# Designing a minibinder for a pyridoxamine 5'-phosphate oxidase domain

The starting design was an 87-residue helical minibinder set against a pyridoxamine 5'-phosphate oxidase N-terminal domain-containing protein.

Target sequence: MAELTADVRALFDGANFATVTSLNADGSPQASVVWAKTDGDDVVFSTVRGRRKDLNFARDPRTAIVVVDHVNPYRYAEVRGKVTVTEDPTGALIDELSHKYTGKSWVEAHAGAERLIVRVIPERVYLRG

Starting binder sequence: DSPEEELERLRALIREGLRTGRLDEEFERRLRRFPRYAGAVRAVRSAARAARAGNRREARIALISILFGLDPDDDSPFAQQERRYNQ

Binder helices 3 and 4 lay against the target loop from His110 to Gly112. Helix 1 and the binder loop around Pro72 met target Gly50 to Leu55, an arginine-rich stretch, while helix 5 covered target Phe17, Val33, Trp35 and Trp106. All structures and binding changes here were computed, and none was checked by experiment.

## 1. D73T

D73T was a probable wash for binding. Binder Asp73 had formed a salt bridge with target Arg52, whereas threonine only grazed Arg51. New hydrogen bonds, from binder Asp71 to target Arg51 and binder Asp74 to target Gln30, may have offset this and other losses. The start remained the running best.

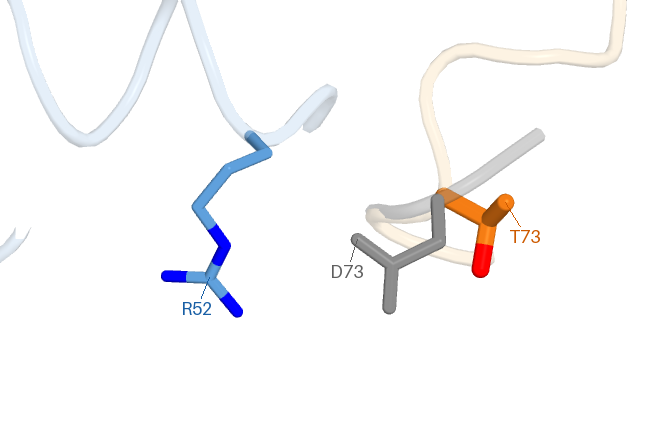
D73T near target Arg52, with the old side chain gray, the new one orange and target residues blue. In every panel, a dashed line is a polar contact in that particular model; the discussion ignores those that don't recur across predictions.

## 2. Y37H, A43S, P72R

Per the model, Y37H, A43S and P72R together probably lowered affinity sharply. Binder Tyr37 had rested on target Arg49, Ala43 on target Ala111, and Pro72 on target Arg52 and Leu55. The variant could not be placed reliably. An added arginine among target arginines might have been repelled, but no swap could be singled out, and all were dropped.

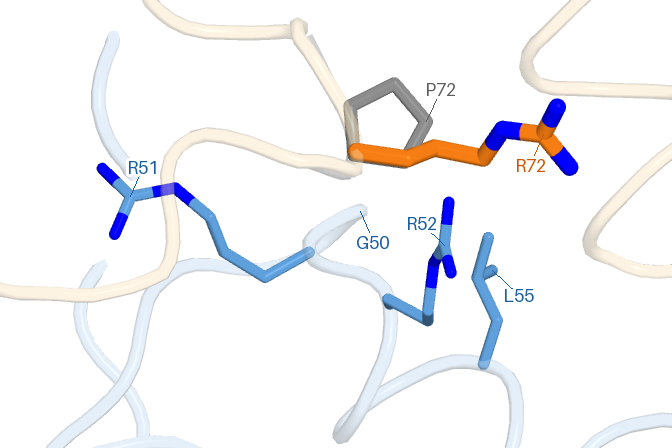
P72R with target Gly50, Arg51, Arg52 and Leu55.

## 3. I66A, G69K, Q80F

I66A, G69K and Q80F yielded a much looser predicted binder and were discarded. Binder Ile66 had touched target Ala111, Gly69 had hydrogen-bonded through its backbone to target Arg51, and Gln80 had engaged target Trp106 and Val107. With no dependable binding pose, lysine crowding or repelling Arg51 was only one possible cause.

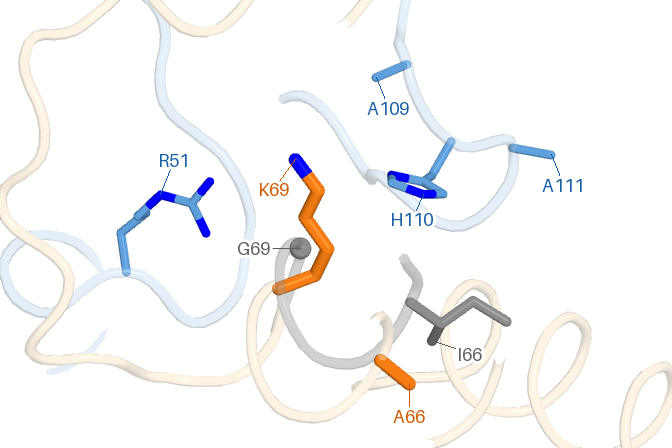
G69K and I66A with target Arg51, Ala109, His110 and Ala111.

## 4. L70P, D75R

Against the running best, L70P with D75R likely lost heavily on binding. Binder Leu70 had only brushed target Gly50, and Asp75 had no lasting contact. The variant's position was uncertain. Proline may have disrupted helix 4, or the charge reversal may have suited this basic surface poorly. Neither was kept.

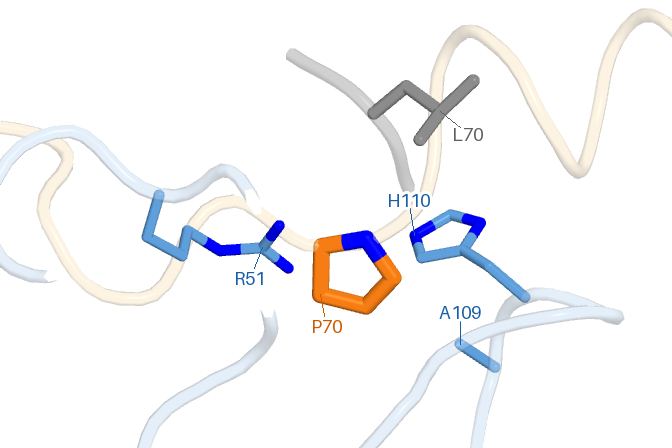
L70P laid onto the earlier design's pose, with target Arg51, Ala109 and His110.

## 5. F68L, L70M

For the F68L and L70M variant, predicted binding strength held about level. Leucine at binder position 68 sat against target His110, which phenylalanine had only skimmed, while Met70 lost the faint touch on target Gly50. These modest hydrophobic exchanges left the running best in place.

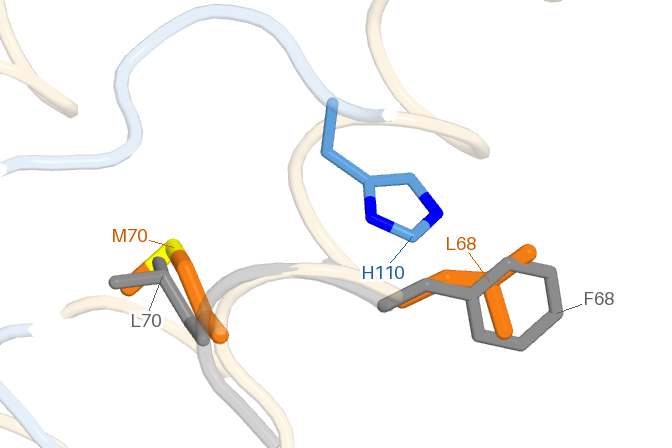
F68L and L70M with target His110.

## 6. A38P, G39E, A43S

A38P, G39E and A43S were a probable impairment and were set aside. Binder Pro38 grazed target Glu114 as alanine had, but Glu39 pressed against it, bringing like charges together. Binder Ser43 traded contact with target Ala111 for a hydrogen bond to the Gly112 backbone, and binder Ser65 lost a hydrogen bond to target His110. Any of these changes could have contributed.

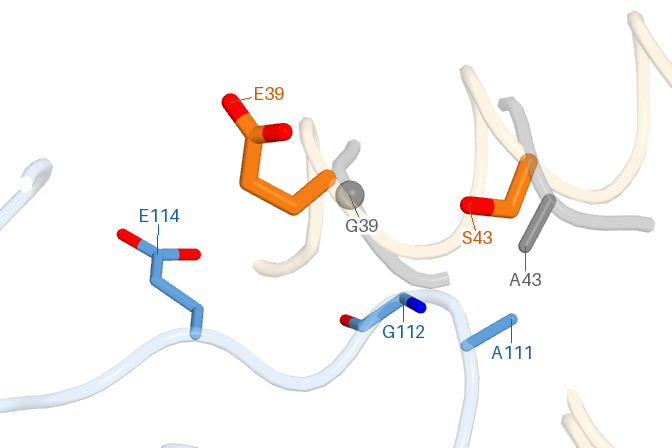
G39E and A43S with target Ala111, Gly112 and Glu114.

## 7. P72N

Per the model, P72N probably lowered affinity. Binder Pro72 had nestled against target Arg52 and Leu55 and shared a backbone hydrogen bond with Arg52. Asparagine merely brushed Arg51, and binder Arg36 lost its salt bridge with target Asp54. Despite new contacts elsewhere, proline stayed, its rigid ring perhaps holding the loop in a shape that fitted.

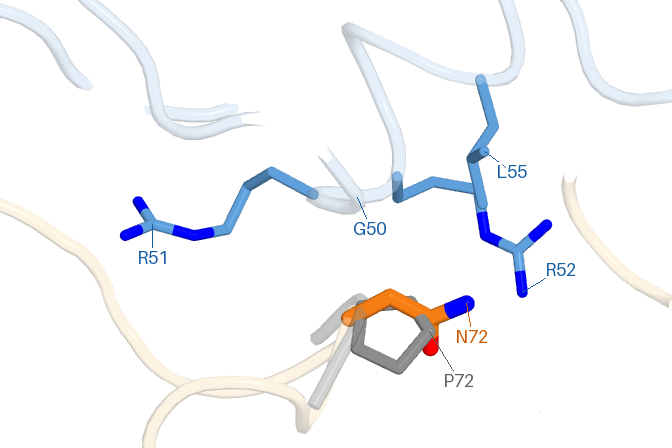
P72N with target Gly50, Arg51, Arg52 and Leu55.

## 8. D74A, Q80E

D74A and Q80E yielded a tighter predicted binder, which became the running best. Binder Ala74 kept the backbone hydrogen bond to target Arg51 but gave up aspartate's salt bridge. Binder Glu80 lost glutamine's contacts with target Trp106 and Val107. These losses did not explain the gain, and neither swap was tested alone.

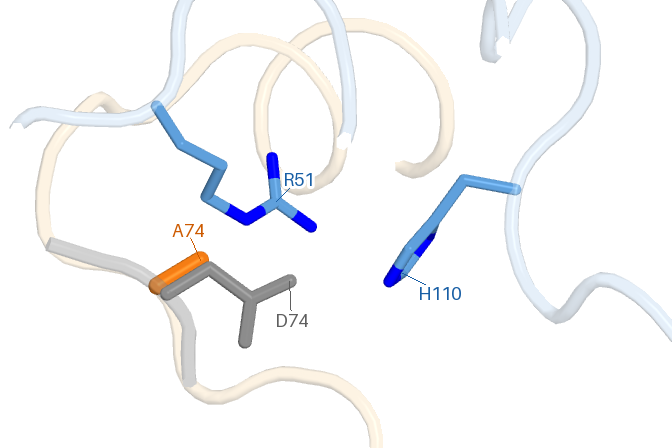
D74A with target Arg51 and His110.

## 9. A38I, S65L

Against the running best, A38I with S65L likely lost on binding, and both were dropped. Binder position 38 still barely reached target Glu114. Leu65 kept a backbone hydrogen bond to target His110 but lacked serine's hydroxyl for the side-chain bond. Binder Ile66 also left target Ala111, and binder Arg36 left target Asp54, suggesting a disturbed fit.

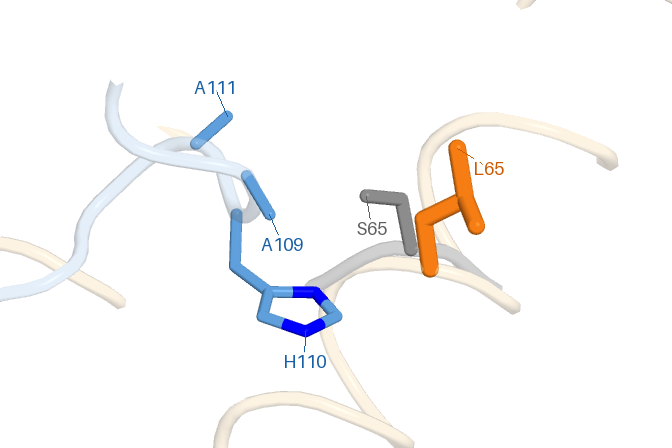
S65L with target Ala109, His110 and Ala111.

## 10. F68K

For the F68K variant, predicted binding strength grew, making it the running best. Binder Lys68 lay against target His110, where phenylalanine had made only glancing contact. Leucine had also reached His110 in design 5 without a gain, though alongside L70M, so lysine's flexibility or charge may have mattered too.

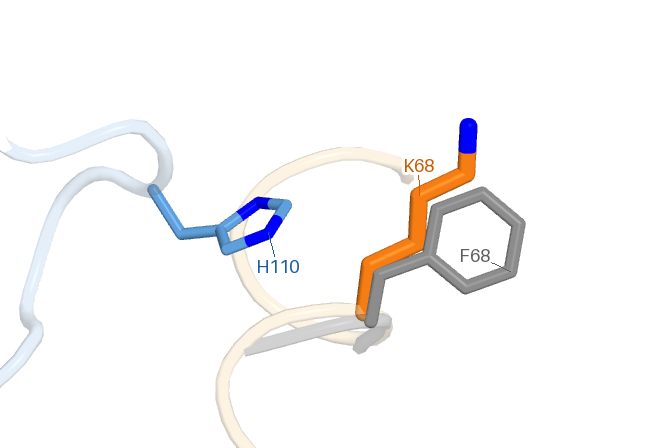
F68K with target His110.

## 11. A40L

A40L was a probable impairment, and a large one. Binder Ala40 had shared a backbone hydrogen bond with target Gly112. Leucine replaced it with side-chain contact, and binder Ala74 came away from target Arg51. The added bulk plausibly held the backbones apart, and alanine stayed.

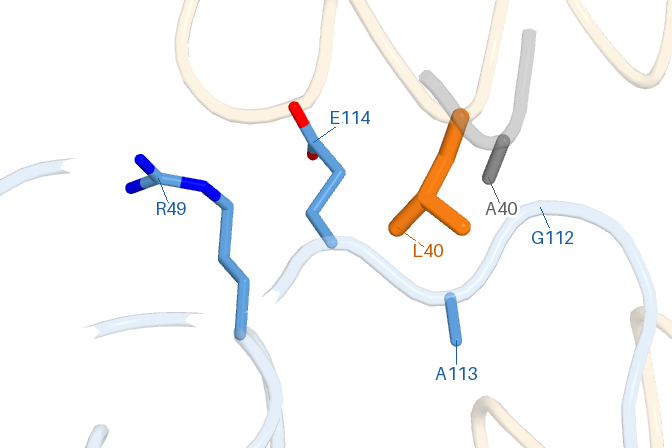
A40L with target Arg49, Gly112, Ala113 and Glu114.

## 12. F78V, E80D

Per the model, F78V with E80D probably left affinity about unchanged. Binder Phe78 had covered target Val33, Val34 and Trp35, and valine covered Phe17, Val33 and Trp35, suggesting that a smaller nonpolar group could serve. Neither acid at binder position 80 made lasting contact. The running best stood.

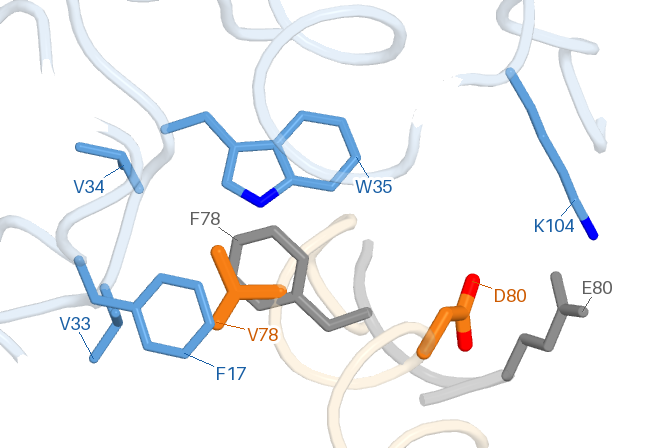
F78V and E80D with target Phe17, Val33, Val34, Trp35 and Lys104.

## 13. A43I

A43I yielded a looser predicted binder and was not kept. Binder Ala43 had fitted against target Ala111, but isoleucine only grazed Gly112, and the backbone of binder Gly39 lost a hydrogen bond to target Glu114. As at position 40, a larger side chain seemed to push helix 3 off the target loop.

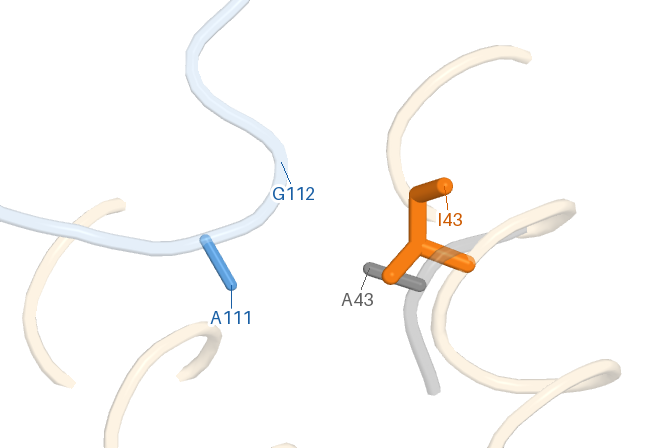
A43I with target Ala111 and Gly112.

## 14. L7E, G69K, A74D

Against the running best, L7E, G69K and A74D likely lost by a wide margin and were discarded. Binder Leu7 had rested on target Gly50, while Gly69 and Ala74 had met target Arg51. No trustworthy pose emerged. G69K was shared with design 3, which made it a suspect, but it was never isolated.

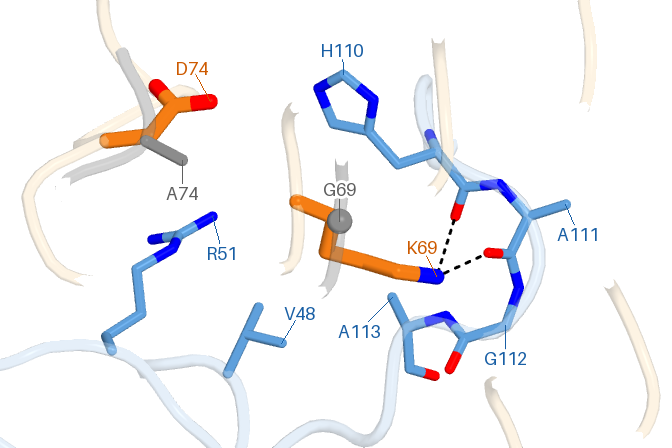
G69K and A74D with target Val48, Arg51 and His110 to Ala113.

## 15. D71S, D73N

For the D71S and D73N variant, predicted binding strength shrank, so both aspartates stayed. Binder position 71 remained marginal near target Arg51, and Asn73 lost the salt bridge to target Arg52. D73T had lost that bridge without penalty, so the cause here may have been removing both negative charges, or lacking that design's compensating bonds.

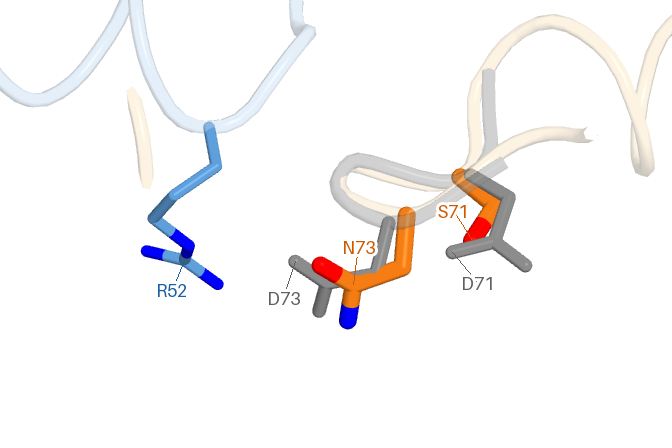
D71S and D73N with target Arg52.

## 16. R33S, P77E, F78P

R33S, P77E and F78P were a probable improvement and were carried forward. Binder position 33 stayed clear of the target, and Pro78 kept phenylalanine's contacts with target Val33, Val34 and Trp35. Where binder Pro77 had only skimmed target Trp106, glutamate lay against Trp35, Ile94 and Trp106 and formed salt bridges with Arg51 and Arg115.

Nearby, binder Asp75 and Ser76 gained hydrogen bonds to target Arg51 and Val33, and binder Glu80 reached target Trp106. Glu77 offered the most plausible explanation, although the swaps were only tested together.

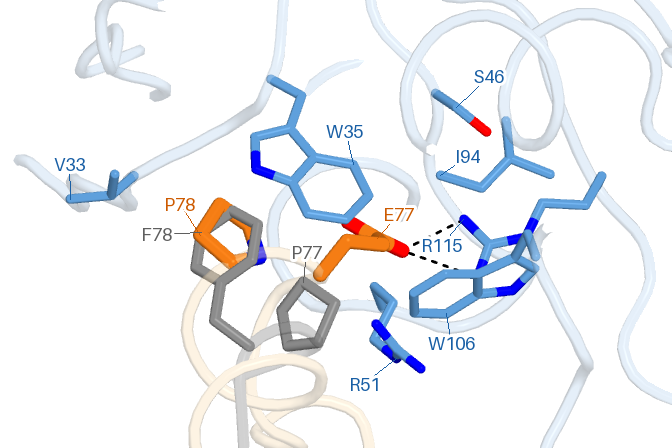
P77E and F78P with target Val33, Trp35, Ser46, Arg51, Ile94, Trp106 and Arg115.

## What the predictions favored

Design 16 was the overall best, carrying R33S, F68K, D74A, P77E, F78P and Q80E. It had a confidently modelled interface and was predicted to bind far better than the start.

Final binder sequence: DSPEEELERLRALIREGLRTGRLDEEFERRLRSFPRYAGAVRAVRSAARAARAGNRREARIALISILKGLDPDADSEPAEQERRYNQ

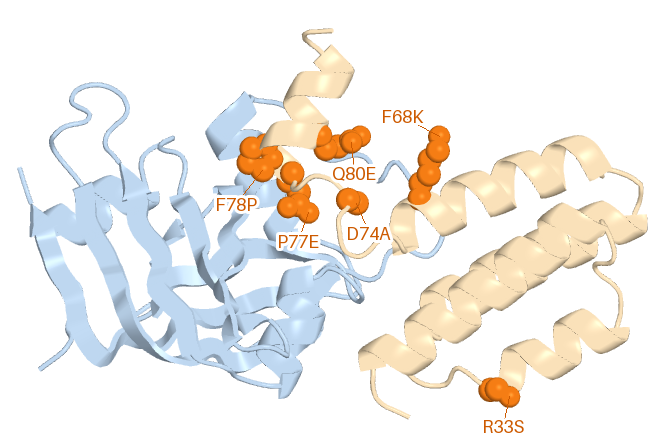
The final complex, with the target pale blue, the binder pale orange and side chains that differ from the start as orange spheres.

Against the target's His110 to Glu114 loop, the predictions favored a close approach, with alanine at binder positions 40 and 43. Binder Ser65 supplied hydrogen bonds to target His110, and lysine was preferred beside it at 68.

Along target Arg51 and Arg52, they favored binder Pro72 and acids in particular places. The best design paired binder Glu4 and Asp73 with Arg52, and binder Glu77 with Arg51 and Arg115, yet had alanine at 74, so not every salt bridge was needed. The target's Val33 to Trp35 patch accepted nonpolar side chains of several sizes at binder position 78.

The clearest things to avoid were bulk at binder positions 40 and 43 and the loss of Pro72. Combined swaps also cautioned, less firmly, against positive charge at 69, 72 or 75, proline within helix 4, leucine at 65, and neutralizing both Asp71 and Asp73.